The target is a bacterial FCP1 homology domain-containing protein.

Target sequence: MSQIAYYQPVRPVINKLFDWARLTQFLQPRNHLEANRVIYVDVDDTLIRTYGTKQIPMPASAEFVRRMHTAGHTLYCWSRGGGDYACEVATSLDIADCFVAFLPKPDVVLDDRGADLLDYCVVVLPANASNH

Starting antibody Fv, numbered sequentially along each chain: VH: EVQLQQSGPELVQPGASVKISCKTSGYTSANDLGHWVKQSHGKSLEWIGGINSLLGKPSYKQSFKDKATLTVDKSSSTAYMELNSLTSEDSAVYYCATEDYDYWGQGTLVTVSA VL: DILLTQSPAILSVSPGERVSFSCRASQSVKDFLHWFQQRINGSPRLLIEYATKLASGIPSRFSGSGSGTDFTLTINSVESEDIADYYCQQDDTYPITFGSGTKLEIK

Folding the sequences together gives this model.
Amino acid sequence: MSQIAYYQPVRPVINKLFDWARLTQFLQPRNHLEANRVIYVDVDDTLIRTYGTKQIPMPASAEFVRRMHTAGHTLYCWSRGGGDYACEVATSLDIADCFVAFLPKPDVVLDDRGADLLDYCVVVLPANASNH
Amino acid sequence: EVQLQQSGPELVQPGASVKISCKTSGYTSANDLGHWVKQSHGKSLEWIGGINSLLGKPSYKQSFKDKATLTVDKSSSTAYMELNSLTSEDSAVYYCATEDYDYWGQGTLVTVSA
Amino acid sequence: DILLTQSPAILSVSPGERVSFSCRASQSVKDFLHWFQQRINGSPRLLIEYATKLASGIPSRFSGSGSGTDFTLTINSVESEDIADYYCQQDDTYPITFGSGTKLEIK
Repeated sequence: MSQIAYYQPVRPVINKLFDWARLTQFLQPRNHLEANRVIYVDVDDTLIRTYGTKQIPMPASAEFVRRMHTAGHTLYCWSRGGGDYACEVATSLDIADCFVAFLPKPDVVLDDRGADLLDYCVVVLPANASNH
Repeated sequence: EVQLQQSGPELVQPGASVKISCKTSGYTSANDLGHWVKQSHGKSLEWIGGINSLLGKPSYKQSFKDKATLTVDKSSSTAYMELNSLTSEDSAVYYCATEDYDYWGQGTLVTVSA
Repeated sequence: DILLTQSPAILSVSPGERVSFSCRASQSVKDFLHWFQQRINGSPRLLIEYATKLASGIPSRFSGSGSGTDFTLTINSVESEDIADYYCQQDDTYPITFGSGTKLEIK
């Protein structure tokens, strides 16, 4: 039985009714009859935590990236620090090969949905990376 | 026990270059060498730059970007700082330190003859 | 660059006295403020990290307080071996900077 609660009502936002079991199913490996997910992964406070001038790896997030890559999902890494910075961090964590591209986060978005442009996205906080 | 051993004192002429070494021993890897610091006689400590343990890239205080070059040889657990185009303003004691500041080298005196 | 202003430049006290060192940052450094001791002809020695945490092997007569812009190092009962220069240092923001130092003299 397919997961009707997944996103059935016209692009639902699941952050109001968060369910760890549903999120895990959303991220399971897909066969050719199911679409891969597109996953954007942040750098600061996601892959690394900045503590003053120190940068500390967040291993659970790196393992999430590896699992999502192995599951066949399409991953992008993005940062307010820019794409070159994102690539450097991912390379230092030995996960750069998991990503299709490294992107800056946008300053301006031209989109007909305005502030709601990410309504279709499931948001996973870094503290919850190991649950999947 | 962690120790940082720096190369010995240098007496050099203006315009020359000097390369100071900082060798780690014990459980600290070369990637834990984080900082180089200058102290002119009777003055405070001044951060020159360091190598970030995660990214492996050197960072420099702007005033030292064209003066200092920081490198690490992982095979010998030795960090290096090269100072170029020396003037009397470069006469100082130079220290290396671990990223967490808990270990410091003994200092290397550089004297640039007038 | 974040300026760290230490005052006074020289403290002169008798053994057993309580002494406090002031460090003021030109902007907030949160708790990313560290204290160092440097004895004559010696290397810097970490005393306090992150404003308040006593470093390993440092006697309990040393303590640190403050956050943001105003920081204090305190020696509860000064001993003769505490004759040194004392520096604050911030690593919240590059470039890393040190204070001008306070010299402790013991009468």

All structures and binding outcomes here are computed predictions, untested by experiment.

## Candidate 1

Problem: Is the prediction for light Y50V a gain, a loss or no change?

Solution: A loss. Light Y50 rests against target Y51, and with valine the complex cannot be modelled reliably. Valine is probably too short to replace that aromatic contact.

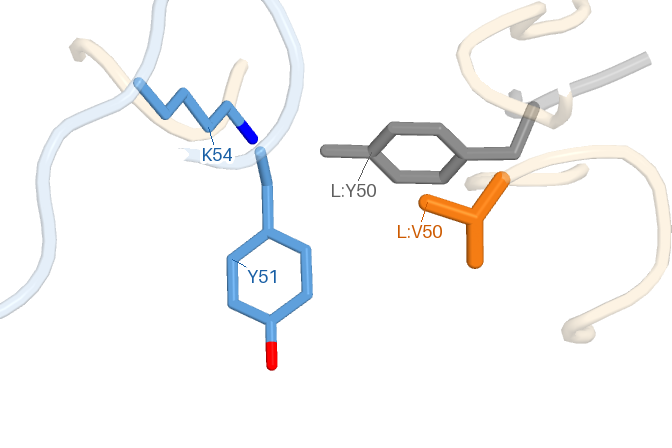
Light Y50V with target Y51 and K54, showing the old side chain in gray, the new in orange and target residues in blue. Each close-up shows one of several predicted models, with close polar atoms joined by dashes; some don't hold up in repeat predictions, and the text doesn't count them.

## Candidate 2

Problem: What is your call on light Y94W: keep, cut or indifferent?

Solution: Indifferent; predicted binding is flat. Either ring lies against target T53, so the larger one finds no new partner. Elsewhere, heavy L54 loses contact with target P57.

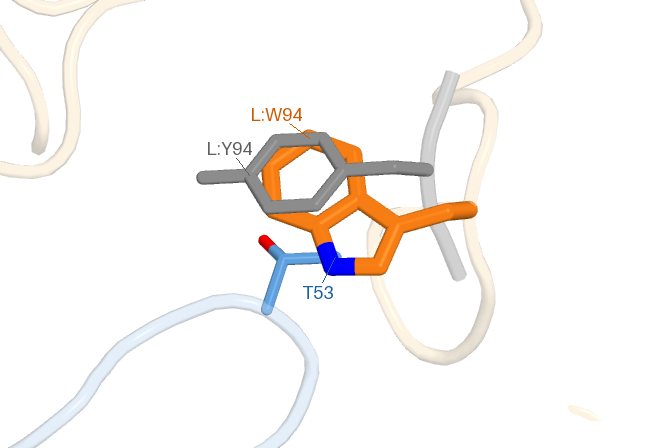
Light Y94W with target T53.

## Candidate 3

Problem: Does light D92Y reduce predicted affinity?

Solution: No, it stays about level. Aspartate and tyrosine both only graze target G52 and T53, suggesting that this position contributes little. Heavy L54 again loses contact with target P57.

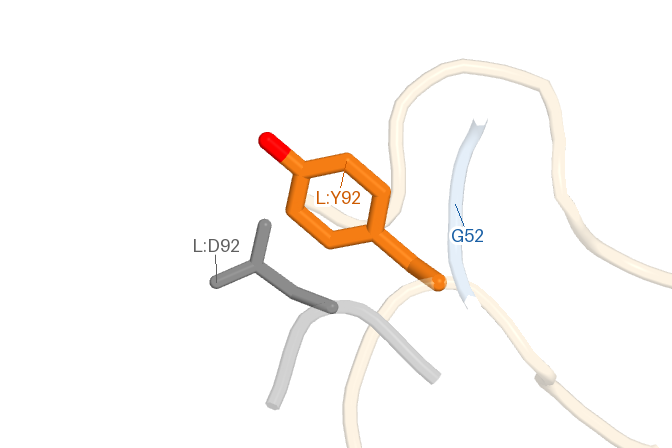
Light D92Y with target G52.

## Candidate 4

Problem: Is heavy D100S expected to bind better or worse than the parent sequence?

Solution: Neither; about the same. Heavy D100 forms a salt bridge with target K54, which serine hardly reaches. The charge pair may add little because water competes for both partners.

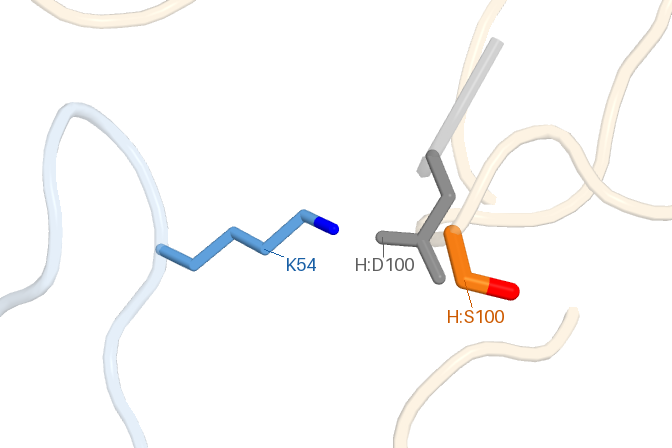
Heavy D100S with target K54.

## Candidate 5

Problem: True or false: heavy D100Q favors predicted binding.

Solution: False; modelled binding is essentially unaffected. Glutamine replaces the salt bridge with a hydrogen bond and packing against target K54. The negative charge again appears dispensable.

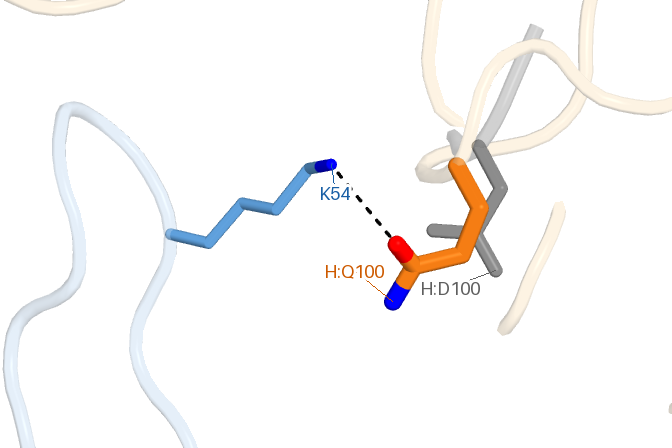
Heavy D100Q with target K54.

## Candidate 6

Problem: Gain, loss or no change in predicted binding from light D92N?

Solution: No change. Asparagine removes the charge and, like aspartate, only brushes target G52 and T53. The starting design remains the parent sequence.

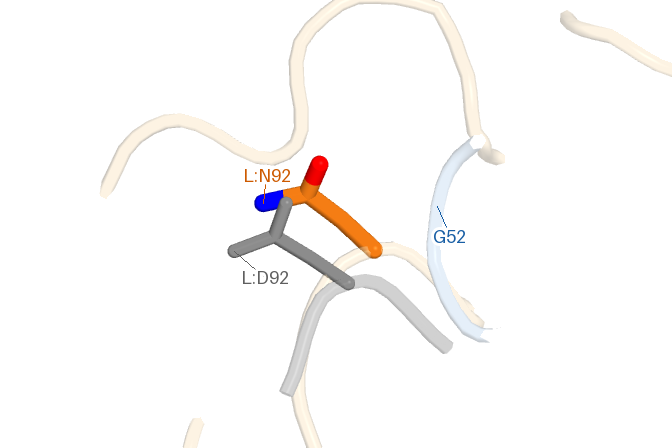
Light D92N with target G52.

## Candidate 7

Problem: Keep, cut or indifferent on heavy L54H?

Solution: Cut; predicted binding worsens. Heavy L54 nestles among target I48, Q55, P57 and S92, with a backbone hydrogen bond to that serine. The histidine candidate has no dependable placement, possibly because a polar ring suits this largely nonpolar patch poorly.

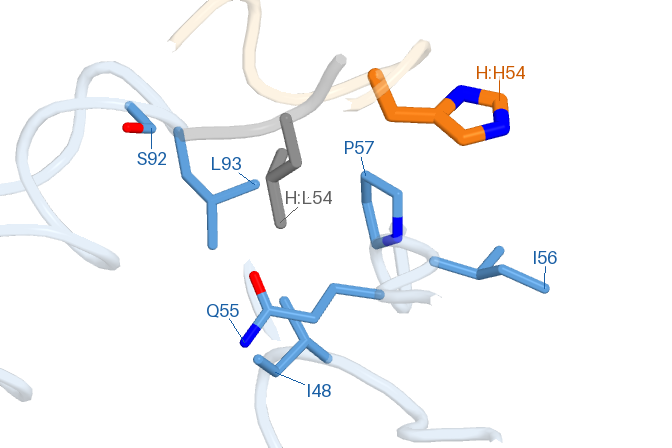
Heavy L54H with target I48, Q55, I56, P57, S92 and L93.

## Candidate 8

Problem: Does heavy L54F + light D92Q reduce predicted affinity?

Solution: No, it raises it, and both swaps enter the parent sequence. Heavy F54 keeps leucine's contacts and backbone hydrogen bond while also reaching target V89 and L93 on a helix. Light Q92, like aspartate, only skims target G52 and T53. Fuller hydrophobic packing is a plausible explanation, though neither swap is tested alone.

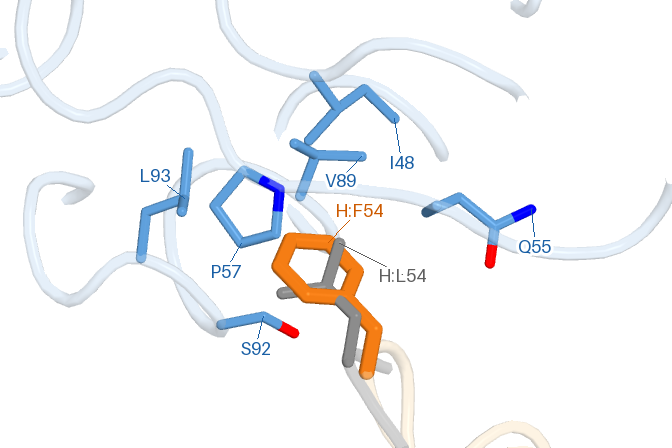
Heavy L54F with target I48, Q55, P57, V89, S92 and L93.

## Candidate 9

Problem: Would heavy F54H + light Y50D bind better or worse than the parent sequence, as modelled?

Solution: Far worse, with no trustworthy bound structure predicted. Histidine brings polarity to the patch around target I48, V89 and L93, while aspartate removes the ring that meets target Y51. Both may hurt, but their shares cannot be separated.

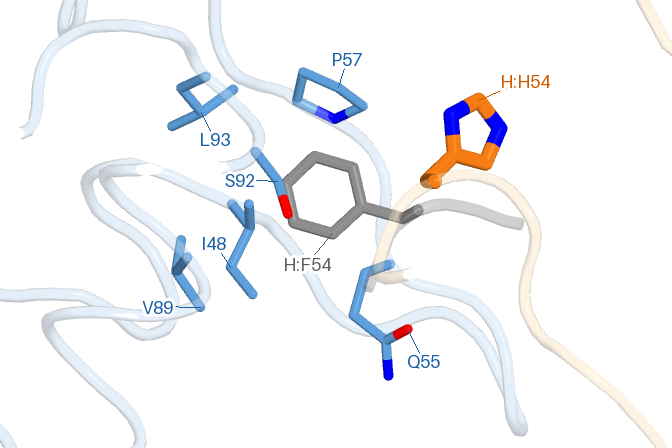
Heavy F54H, overlaid on the parent's pose, with target I48, Q55, P57, V89, S92 and L93.

## Candidate 10

Problem: True or false: relative to the parent sequence, heavy A30S favors predicted binding.

Solution: False; expected binding is about the same. Neither residue makes a lasting target contact from this spot in CDR-H1, so the added hydroxyl seems to have nothing to engage.

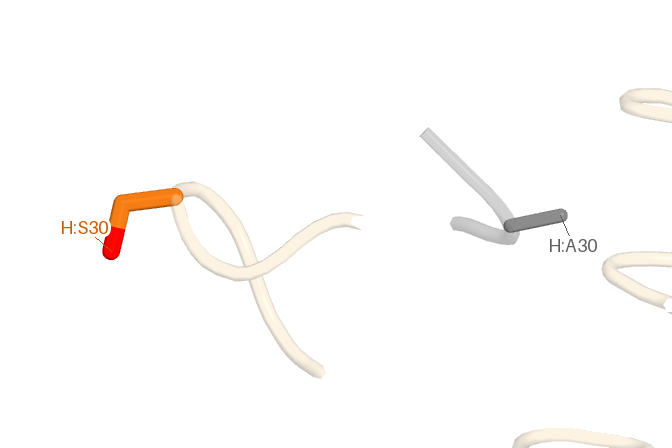
Heavy A30S, with the old binder overlaid on the new pose and no target residue near enough to draw.

## Candidate 11

Problem: Does heavy F54Y + heavy D100N give a predicted gain, a loss or no change?

Solution: A loss, and the bound arrangement becomes uncertain. Tyrosine adds a hydroxyl to the ring lodged among target I48, P57, V89 and L93, while asparagine removes the charge paired with target K54. Because heavy 100 tolerates serine and glutamine, burying the hydroxyl is the likelier cost, but this pair does not isolate it.

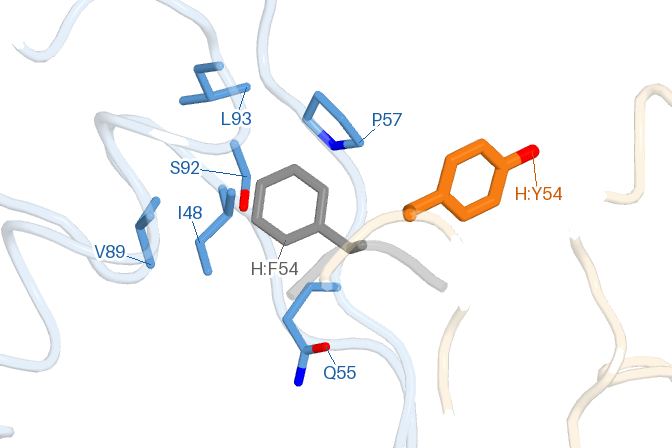
Heavy F54Y, overlaid on the parent's pose, with target I48, Q55, P57, V89, S92 and L93.

## Candidate 12

Problem: Make a call on heavy D100T + light D91Y: keep, cut or indifferent?

Solution: Cut; predicted binding weakens. In the parent sequence, heavy D100 pairs with target K54, and light D91 shares a backbone-to-backbone hydrogen bond with target T53. A bulky tyrosine might disturb that close approach, but with two swaps and no reliable structure, the cause stays open.

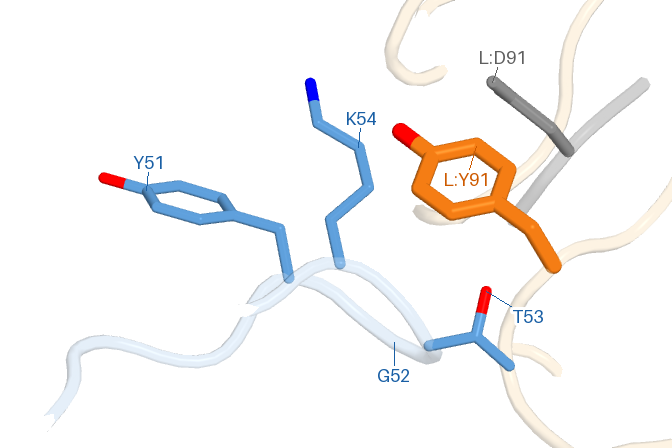
Light D91Y with target Y51, G52, T53 and K54.

## Candidate 13

Problem: Does heavy L55F lower computed affinity?

Solution: No, it raises it greatly, and the swap joins the parent sequence. Leucine touches target E88 and V89 on the helix; phenylalanine keeps both and adds target Q55 on a strand. Spanning the two elements with a broad ring apparently outweighs the loss of packing between heavy K57 and target E88.

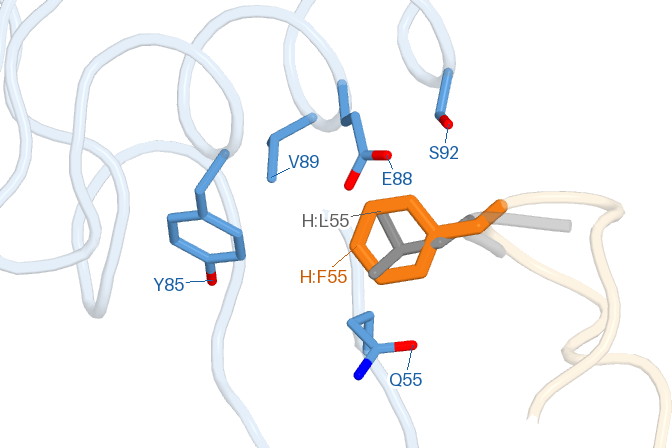
Heavy L55F with target Q55, Y85, E88, V89 and S92.

## Candidate 14

Problem: Is heavy F54T + light Y94L predicted to bind better or worse than the parent sequence?

Solution: Far worse, and no convincing complex emerges. Small, polar threonine probably cannot fill the space between target I48 and L93 as phenylalanine does, and leucine removes the ring lying against target T53. Either swap or both could be responsible.

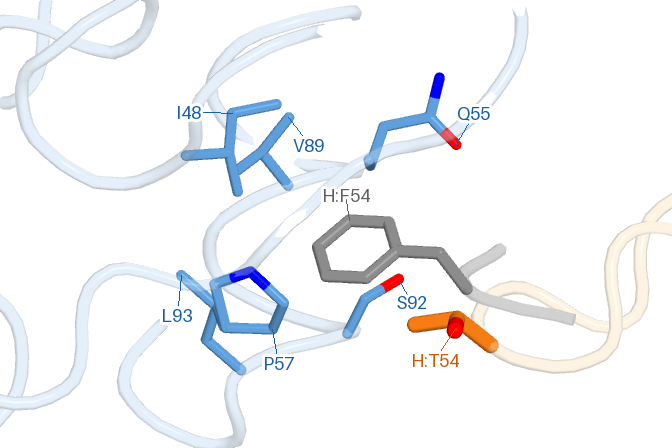
Heavy F54T, overlaid on the parent's pose, with target I48, Q55, P57, V89, S92 and L93.

## Candidate 15

Problem: True or false: light F32V improves on the parent sequence's predicted binding.

Solution: True, and the swap is carried forward. Valine preserves phenylalanine's contacts with target Y51 and G52. Light D31 now touches and hydrogen-bonds to target Y51, and light D91 gains a hydrogen bond to target T53. The smaller side chain may let these neighbors settle closer.

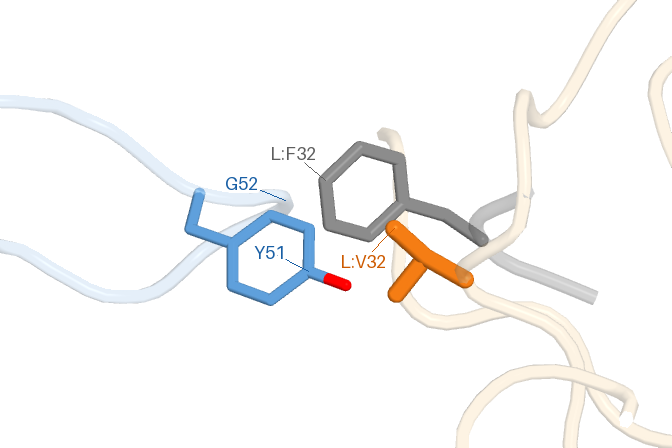
Light F32V with target Y51 and G52.

## The resulting design

The overall best carries heavy L54F + heavy L55F + light F32V + light D92Q. It is predicted to bind far better than the start, with moderate confidence in the modelled interface.

Final sequence: VH: EVQLQQSGPELVQPGASVKISCKTSGYTSANDLGHWVKQSHGKSLEWIGGINSFFGKPSYKQSFKDKATLTVDKSSSTAYMELNSLTSEDSAVYYCATEDYDYWGQGTLVTVSA VL: DILLTQSPAILSVSPGERVSFSCRASQSVKDVLHWFQQRINGSPRLLIEYATKLASGIPSRFSGSGSGTDFTLTINSVESEDIADYYCQQDQTYPITFGSGTKLEIK

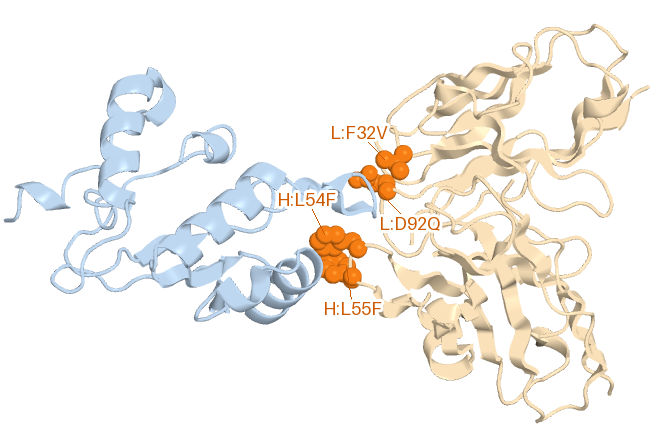
The whole final complex, with the target pale blue, the binder pale orange and side chains that differ from the start as orange spheres.

The predictions favor phenylalanines at heavy 54 and 55, together covering target I48, Q55 and P57 and the helix from target E88 to L93. Beside them, heavy N52 hydrogen-bonds to target Q55 and heavy K57 forms a salt bridge with target E88, though neither position is varied.

Along target Y51 to T53, the favored arrangement has an aromatic light Y50, a compact light V32, hydrogen bonds from light D31 and D91, and a ring at light 94, where tyrosine and tryptophan fare alike. Heavy 30, heavy 100 and light 92 are indifferent to the single swaps tried.

The predictions argue against histidine at heavy 54 and valine at light 50. On the weaker evidence of paired swaps, they also discourage tyrosine or threonine at heavy 54, aspartate at light 50, tyrosine at light 91 and leucine at light 94.